The target is a winged helix-turn-helix transcriptional regulator from Paenibacillaceae.

Target sequence: MVYREDRGGRELPVQLNECPVEIVLSILSGRWKIPIYRYLYKNEKPVRYSELLRHLPSISKKILTEQLRELERDGIIERKSYPEPRPRVEYGLTSPGRSMIIFLDKISEWGEKYIVAVSPS

Starting minibinder sequence: HQTLDDIDFAGMSDAQMEQFVEQFRQNMSDNMAPTPEGKRELLKEFPSMFEAALDFLLAFAQYKKGMTPAEAARVRRRMRRALRAVVRRARAQ

Predicted complex (target, then binder):
Amino acid sequence: MVYREDRGGRELPVQLNECPVEIVLSILSGRWKIPIYRYLYKNEKPVRYSELLRHLPSISKKILTEQLRELERDGIIERKSYPEPRPRVEYGLTSPGRSMIIFLDKISEWGEKYIVAVSPS
Amino acid sequence: HQTLDDIDFAGMSDAQMEQFVEQFRQNMSDNMAPTPEGKRELLKEFPSMFEAALDFLLAFAQYKKGMTPAEAARVRRRMRRALRAVVRRARAQ
């Protein structure tokens, strides 16, 4: 086993082409992902697709479906399908998805603190 | 298309962990604290913000990537050490 002769040939385990914080923040970026997240967080139980559509005024079905697919891909929500007695689909936060609220709250608290400090009284 | 799946915490050296934390710190500083006073105040809050982000990232790794609780605890300890080193250097400047 010759480990040290390959001084320049061993790749770093992670190639960081993007800033790590940008990856974390991008998960909920855009107009609809934070509203979807907060509604799911508030409800605690899985929510029907039709209820999400009704709660989010002006969102199209195409956009909602795309947003939900992206959140599922990123591991934030999980999709549950119930084939009988009547087919339905529900969405809920995953364990890591639910834990993200702590980070979001700290970001919100910083933003509120900063705005108050610079606002005229 | 980089995602959370692309981050391999278990494979990072200590130097790579410090780089990770510093990149996180610098980005937050650049985007959330435009004034010198704001940057100093953000630095006070940064450790708790980073730990909250780290909690999420390790929960993701356990849920989606099969990281064991023991591996997560080891990564957390190493990242907290890196966090302290990064913050100490930032305060000295």
């Amino acid at each position: 086993m010759v480990y040290r002769e390959d001084r320049g040939g061993r790749e770093l385990p992670v190639q960081l082409n993007e800033c790590p914080v940008e990856i974390v923040l991008s998960i909920l970026s855009g107009r609809w992902k934070i509203p979807i997240y907060r509604y799911l967080y508030k409800n605690e139980k899985p929510v029907r697709y039709s209820e999400l559509l009704r709660h989010l005024p002006s969102i199209s079905k195409k956009i909602l479906t795309e947003q939900l697919r992206e959140l599922e891909r990123d591991g934030i929500i999980e999709r549950k399908s119930y084939p009988e007695p009547r087919p339905r689909v529900e969405y809920g936060l995953t364990s890591p998805g639910r834990s993200m609220i702590i980070f979001l709250d700290k970001i919100s608290e910083w933003g509120e603190k900063y705005i108050v400090a610079v606002s005229p009284s | 298309h980089q995602t959370l799946d692309d981050i391999d915490f278990a494979g990072m050296s200590d130097a790579q962990m410090e780089q990770f934390v510093e990149q996180f710190r610098q980005n937050m500083s650049d985007n959330m604290a435009p004034t010198p006073e704001g940057k100093r105040e953000l630095l006070k809050e940064f450790p708790s913000m980073f730990e909250a982000a780290l909690d999420f990232l390790l929960a993701f790794a356990q849920y989606k990537k099969g990281m064991t609780p023991a591996e997560a605890a080891r990564v957390r300890r190493r990242m907290r050490r890196a966090l302290r080193a990064v913050v100490r250097r930032a305060r000295a400047q």

All structures and effects on binding are computed, not measured, and reflect how a structure prediction model judges the interface.

## Variant 1

Applied to the starting binder, which is the first template, Q23T+F24W+A53D is expected to reduce affinity sharply. In the template's helix 1, Q23 rests on target P20 and F24 covers target P20, V21 and F103, while A53 in helix 2 also meets F103. The variant cannot be placed reliably. A charge and a bulkier ring on this hydrophobic patch are both plausible causes.

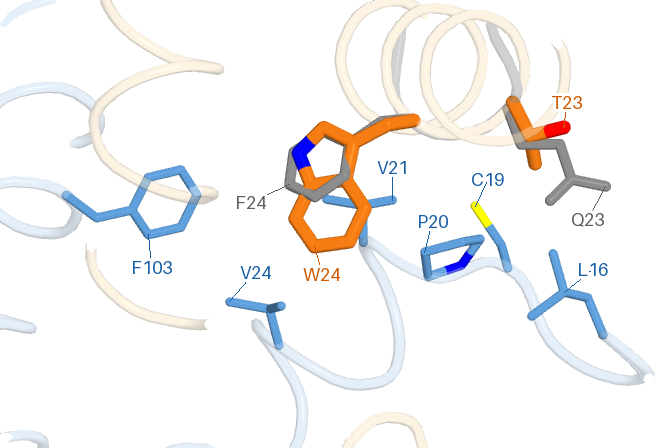
F24W and Q23T laid onto the template's pose near target P20, V21 and F103, with old side chains gray, new ones orange and target residues blue. Throughout, dashed lines are the polar contacts of just the one model drawn; the discussion ignores those that don't recur across predictions.

## Variant 2

F24L+F56Y+F60I is expected to reduce affinity. Binder L24 retains only target V21, Y56 keeps the phenylalanine's partners, and I60 settles against target G75 and P96. The binder moves, and its N27 loses a hydrogen bond to target E22. Thinner coverage at 24 or a hydroxyl in the nonpolar site at 56 could be responsible.

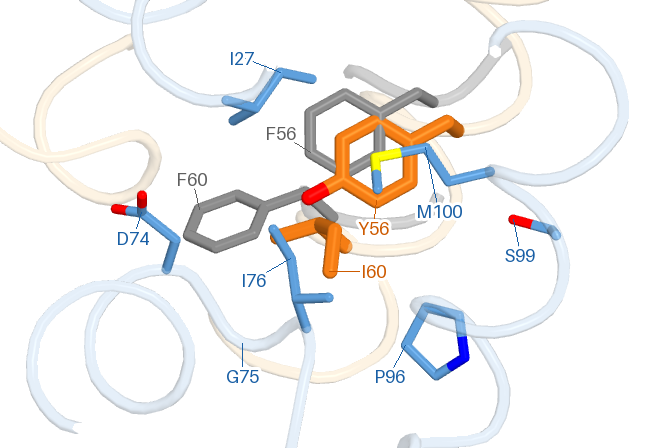
F56Y and F60I with target I27, G75, I76, P96 and M100.

## Variant 3

With N27L, expected affinity is essentially unchanged. Binder N27 touches target C19 and V21 and hydrogen-bonds to target E22, whereas leucine lies against V21, E22 and L25. Nonpolar contact seems able to replace the bond.

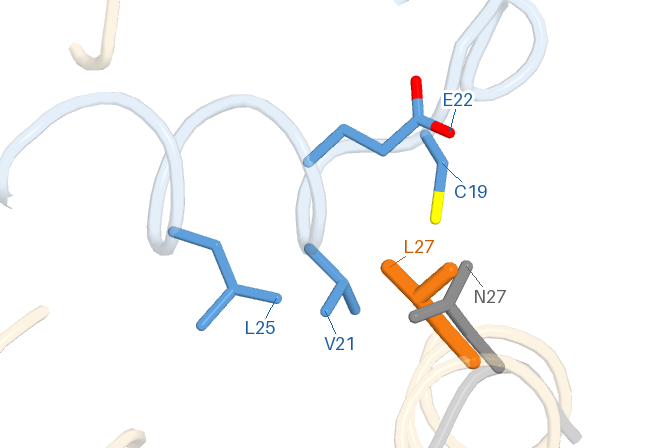
N27L with target C19, V21, E22 and L25.

## Variant 4

G38Q+A53M+A59S+F60W is expected to enhance affinity and becomes the template. Binder Q38 reaches target Y114, which glycine only grazes, and M53 adds target V24 to its F103 contact. Binder S59 stays on target P96, where W60 joins it while hydrogen-bonding to the backbone of target D74, something phenylalanine's ring cannot do. Helix 2 thus engages more surface, though the credit cannot be divided here.

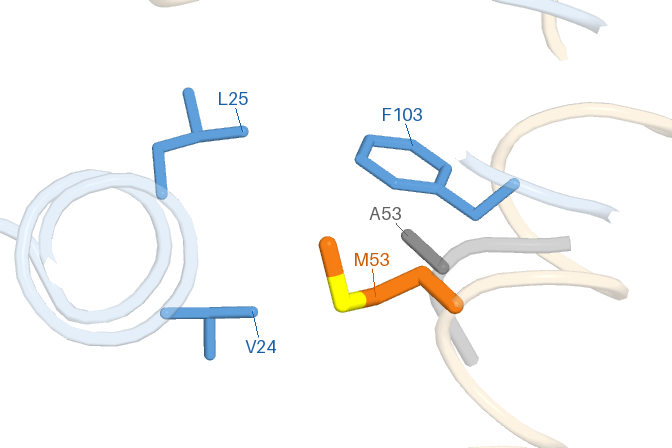
A53M with target V24, L25 and F103.

## Variant 5

A large drop in affinity is expected from F24K. The binder's phenylalanine lies on target V21 and F103; lysine leaves both for target P20 and a hydrogen bond to the E18 backbone. The binder repositions, and its M53 loses target V24. This single mutation suggests that a polar bond is a poor substitute for covering the hydrophobic patch.

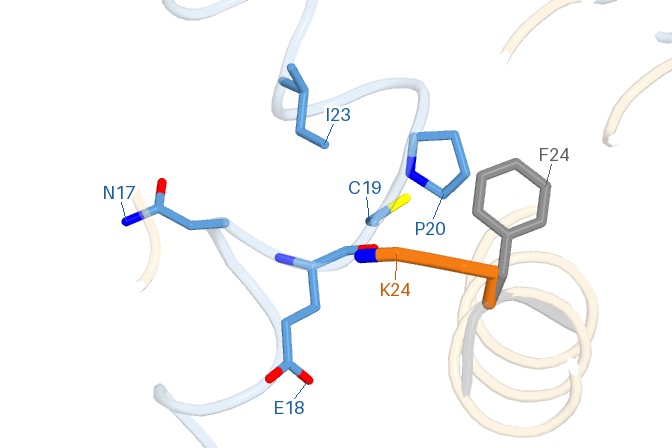
F24K with target E18, C19 and P20, the old binder laid onto the new pose.

## Variant 6

Q2L+D6E+E22D+A52Y is expected to weaken affinity. Binder L2 stays near target E18 and I23 but lacks glutamine's hydrogen bond to the E18 backbone. Binder Y52 meets the same target residues as alanine (I102, F103 and K106), and the acidic swaps make little or no contact. The lost bond or crowding at 52 may outweigh a new salt bridge from binder E45 to target K106.

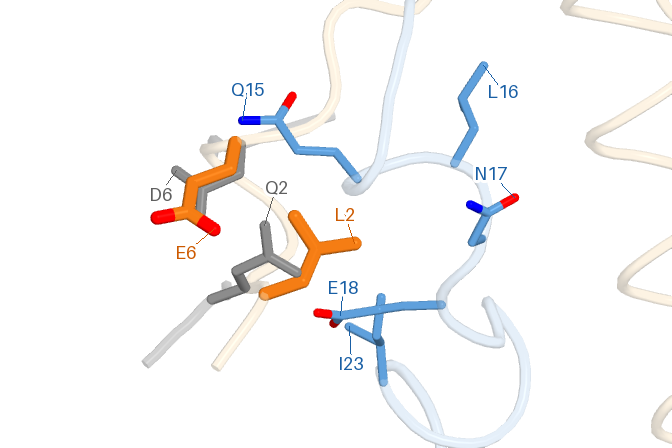
Q2L and D6E with target Q15, E18 and I23.

## Variant 7

No appreciable change in affinity is expected for N27W+M53A+W60F+A85R. Binder W27 spreads across target C19, V21, E22 and L25 and keeps the E22 hydrogen bond. Meanwhile binder A53 gives up target V24, F60 loses the bond to target D74, and R85 lies outside the interface. Gains and losses may cancel.

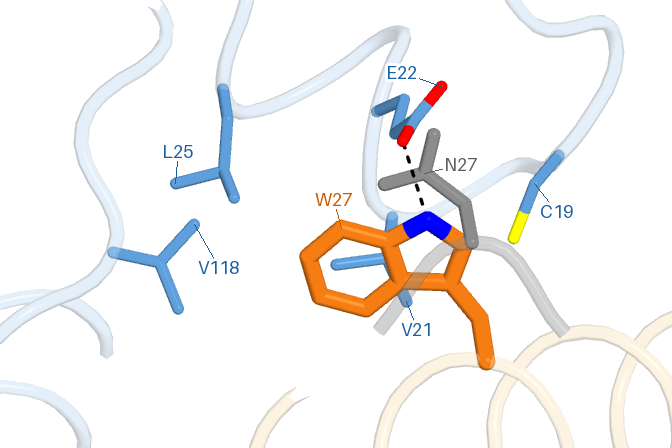
N27W with target C19, V21, E22 and L25.

## Variant 8

Q23H leaves expected affinity about level. The binder's glutamine touches target C19 and P20, while histidine has no lasting partner, so those contacts appear dispensable.

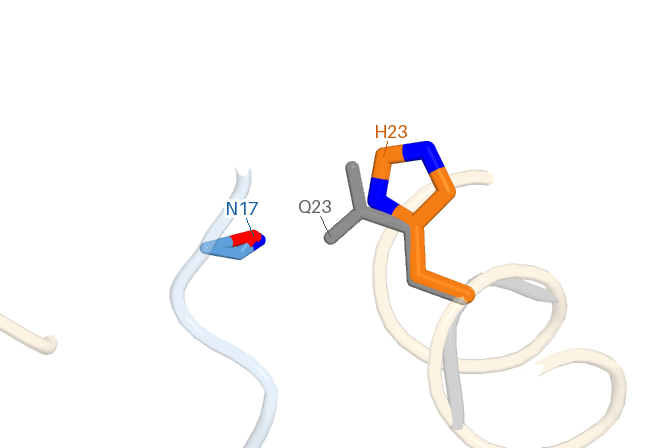
Q23H near target N17, the old binder laid onto the new pose.

## Variant 9

M53A alone is also expected to make little difference to affinity. Alanine keeps target F103 and loses V24. The methionine's extra reach is therefore unlikely to explain the predicted gain in variant 4 by itself.

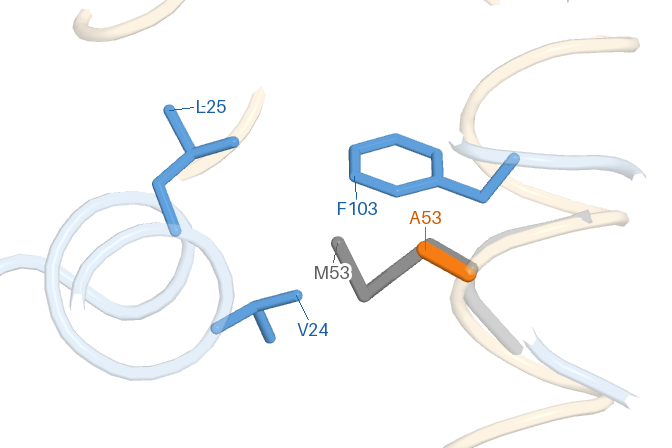
M53A with target V24, L25 and F103.

## Variant 10

V86A is expected to enhance affinity and is carried into the template. Neither side chain at this helix 3 position makes lasting contact with the target, although binder M28 now meets target I107. An adjustment within the binder's fold is possible, but the contacts offer no direct explanation.

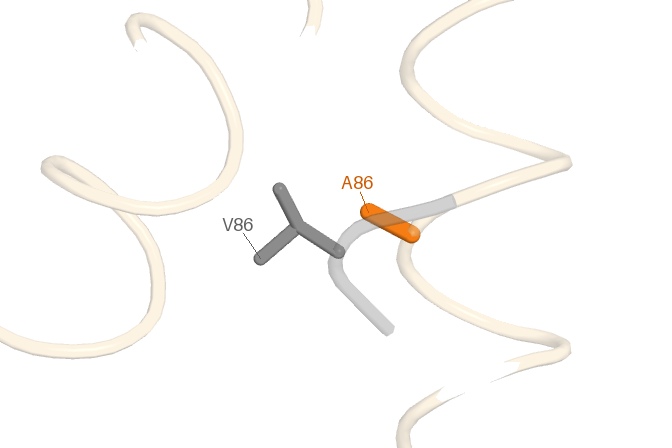
V86A, with no target residue close enough to be drawn.

## Variant 11

Expected affinity falls with L42F. Both side chains lie against target W110, and farther away binder Q2 loses target I23. The contacts say little about the cause, but a rigid ring may fit less well among the binder residues gathered around W110.

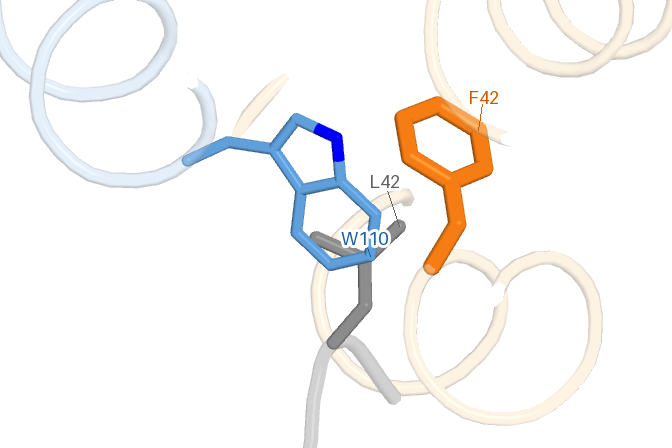
L42F with target W110.

## Variant 12

L42F+E45L+K64T is likewise expected to reduce affinity. Binder F42 and L45 remain on target W110, but binder M49 slips off it. Binder K64 hydrogen-bonds to the backbone of target R73 and touches G75, and the shorter threonine does neither. Since L42F is unfavorable alone, the cost of the other mutations is uncertain.

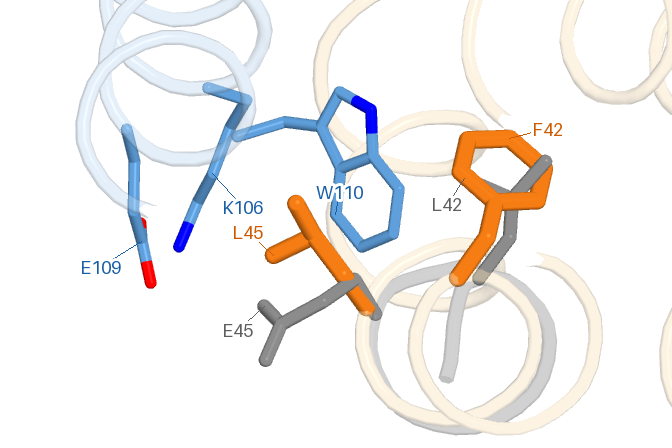
E45L and L42F with target K106, E109 and W110.

## Variant 13

For D6E+F20I+F24W+Y63W, the expectation is lower affinity. Binder W63 adds target E78 to the tyrosine's T94 and P96, and E6 stays clear of the interface. In a displaced pose, however, binder I20 trades target P20 for L16, W24 leaves target V21 and F103, and N27 loses its bond to target E22. The loosened hold of helix 1 is the likeliest cause.

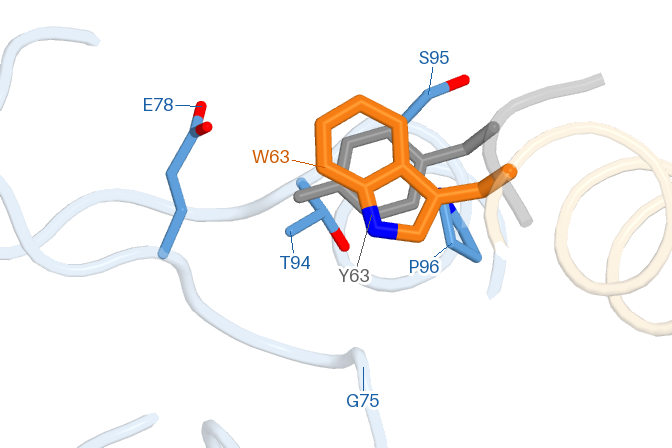
Y63W with target E78, T94 and P96.

## Variant 14

H1E+S48T+M49A+A52M is expected to reduce affinity greatly. Binder T48 and A49 both lose target K106, though A49 still touches W110. Binder M52 finds no partners beyond alanine's, position 1 remains unengaged, and the binder sits differently. Removing bulk at 49 while adding it at 52 may spoil the fit of helix 2.

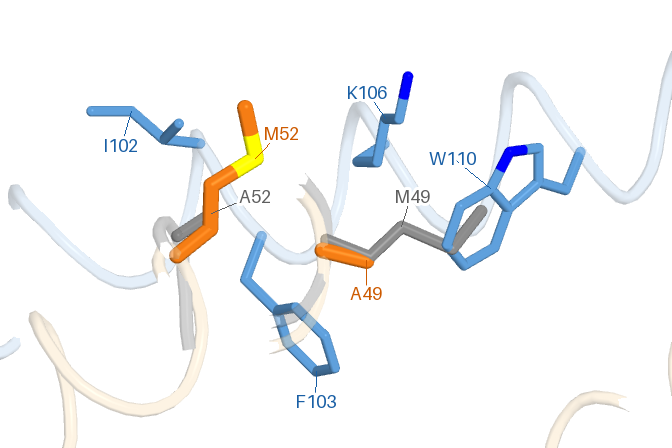
A52M and M49A with target I102, F103, K106 and W110.

## Variant 15

A steep loss of affinity is expected with P34W+M49V+S59F. Binder W34 leaves target Y114 for W110 and A117, V49 exchanges target K106 for F103 and I107, and F59 extends from target P96 to S95 and S99. The binder reorients, breaking its M32 backbone hydrogen bond to target W110 and its N27 bond to target E22. The new contacts seem to come at the expense of the original fit.

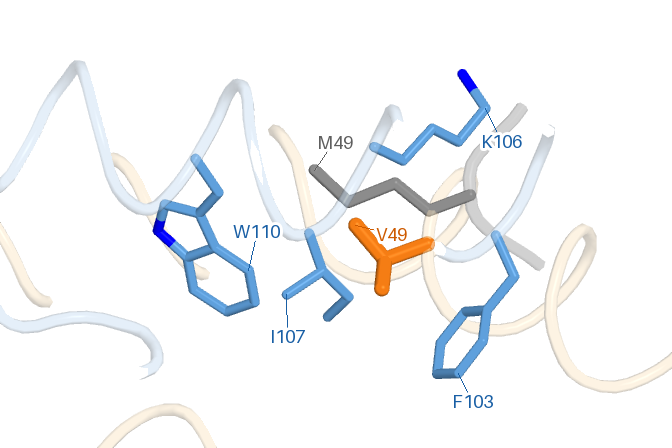
M49V with target F103, K106, I107 and W110.

## Variant 16

N27W+L42I+S59I is expected to enhance affinity, making it the new template. Binder W27 drops the hydrogen bond to target E22 but adds L25 to C19 and V21. Binder I42 keeps target W110, and I59 adds target S95 to P96. Broader nonpolar coverage at 27 and 59 is a reasonable explanation, though no mutation is isolated.

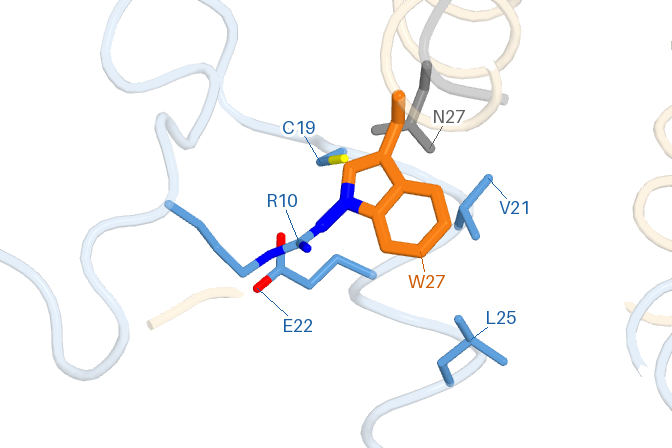
N27W with target C19, V21, E22 and L25.

## Variant 17

Expected affinity drops substantially with T3V+I42V+M49L+F56L. Binder F56 spans target V24, I27, I76, P96 and M100, of which leucine retains only M100. Binder L49 leaves target W110 and picks up F103 and I107, while V3 and V42 keep their predecessors' contacts. Binder F24 also loses target F103. Underfilling the pocket at 56 is the leading suspect, with position 49 possibly contributing.

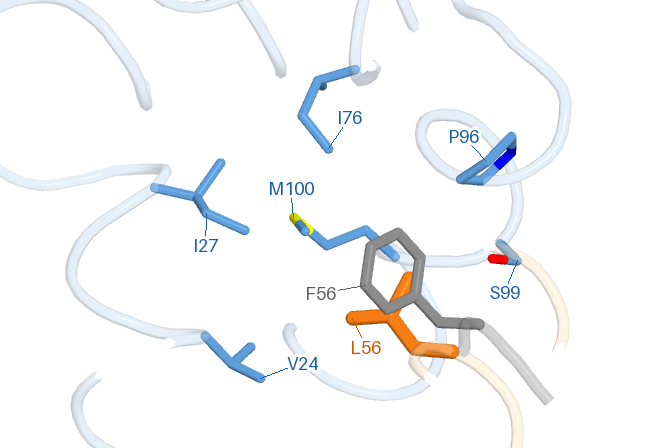
F56L with target V24, I27, I76, P96 and M100.

## Variant 18

Q19V+Q23R+A52I+F56I is expected to reduce affinity severely, and no dependable complex emerges. In the template, binder Q19 and Q23 have little or no contact, whereas A52 and F56 sit at the center of the interface. Branched isoleucine may crowd target I102, F103 and K106 from position 52 and leave the pocket at 56 partly empty.

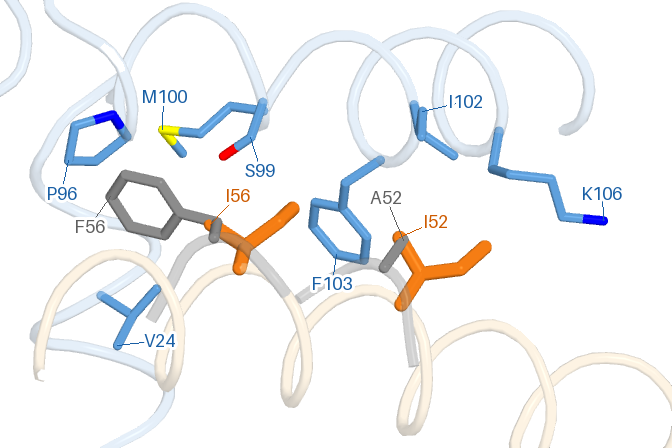
F56I and A52I with target V24, P96, M100, I102, F103 and K106.

## The final design

Variant 16 is the best design overall and is expected to have much higher affinity than the start, with a confidently predicted interface. It carries N27W+G38Q+L42I+A53M+A59I+F60W+V86A.

Final sequence: HQTLDDIDFAGMSDAQMEQFVEQFRQWMSDNMAPTPEQKREILKEFPSMFEAMLDFLLIWAQYKKGMTPAEAARVRRRMRRALRAAVRRARAQ

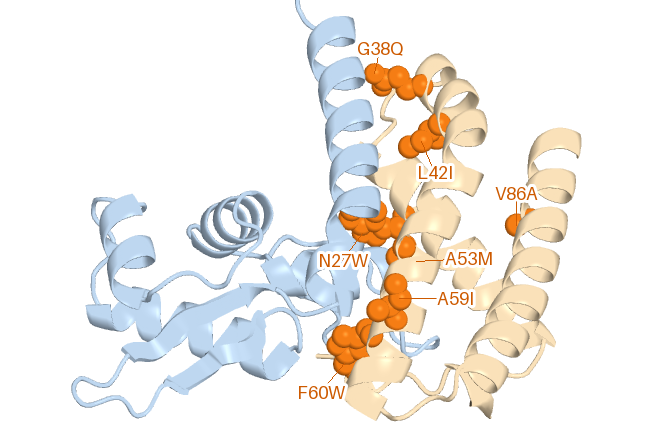
The final complex, with the target pale blue, the binder pale orange and side chains that differ from the start as orange spheres.

## What this target wants

The predictions favor a largely hydrophobic face with closely matched side-chain sizes. At its center, binder F24 covers target V21 and F103, and binder F56 fills the pocket formed by target V24, I27, I76, P96 and M100. Every variant replacing either ring fares worse, though only F24K is tested alone.

Along target I102, F103, K106 and W110, the models prefer a small alanine at binder position 52 and a long, flexible methionine at 49, judging from combined mutations. Position 53 accepts alanine or methionine. Target W110 suits leucine or isoleucine at binder position 42, and it bonds to the backbone of binder M32.

The edges allow more freedom. The best design sets binder W27 against target C19, V21 and L25, binder I59 against target S95 and P96, and binder Q38 against target Y114. Binder Q2, W60 and K64 hydrogen-bond to the target backbone, although their individual value is unresolved. Alanine is favored over valine at binder position 86, away from the interface.

The predictions argue against charge on the hydrophobic patch, phenylalanine at 42, bulk at 52 and smaller aliphatic residues at 56. They also disfavor gaining peripheral contacts by moving the binder off its central ones.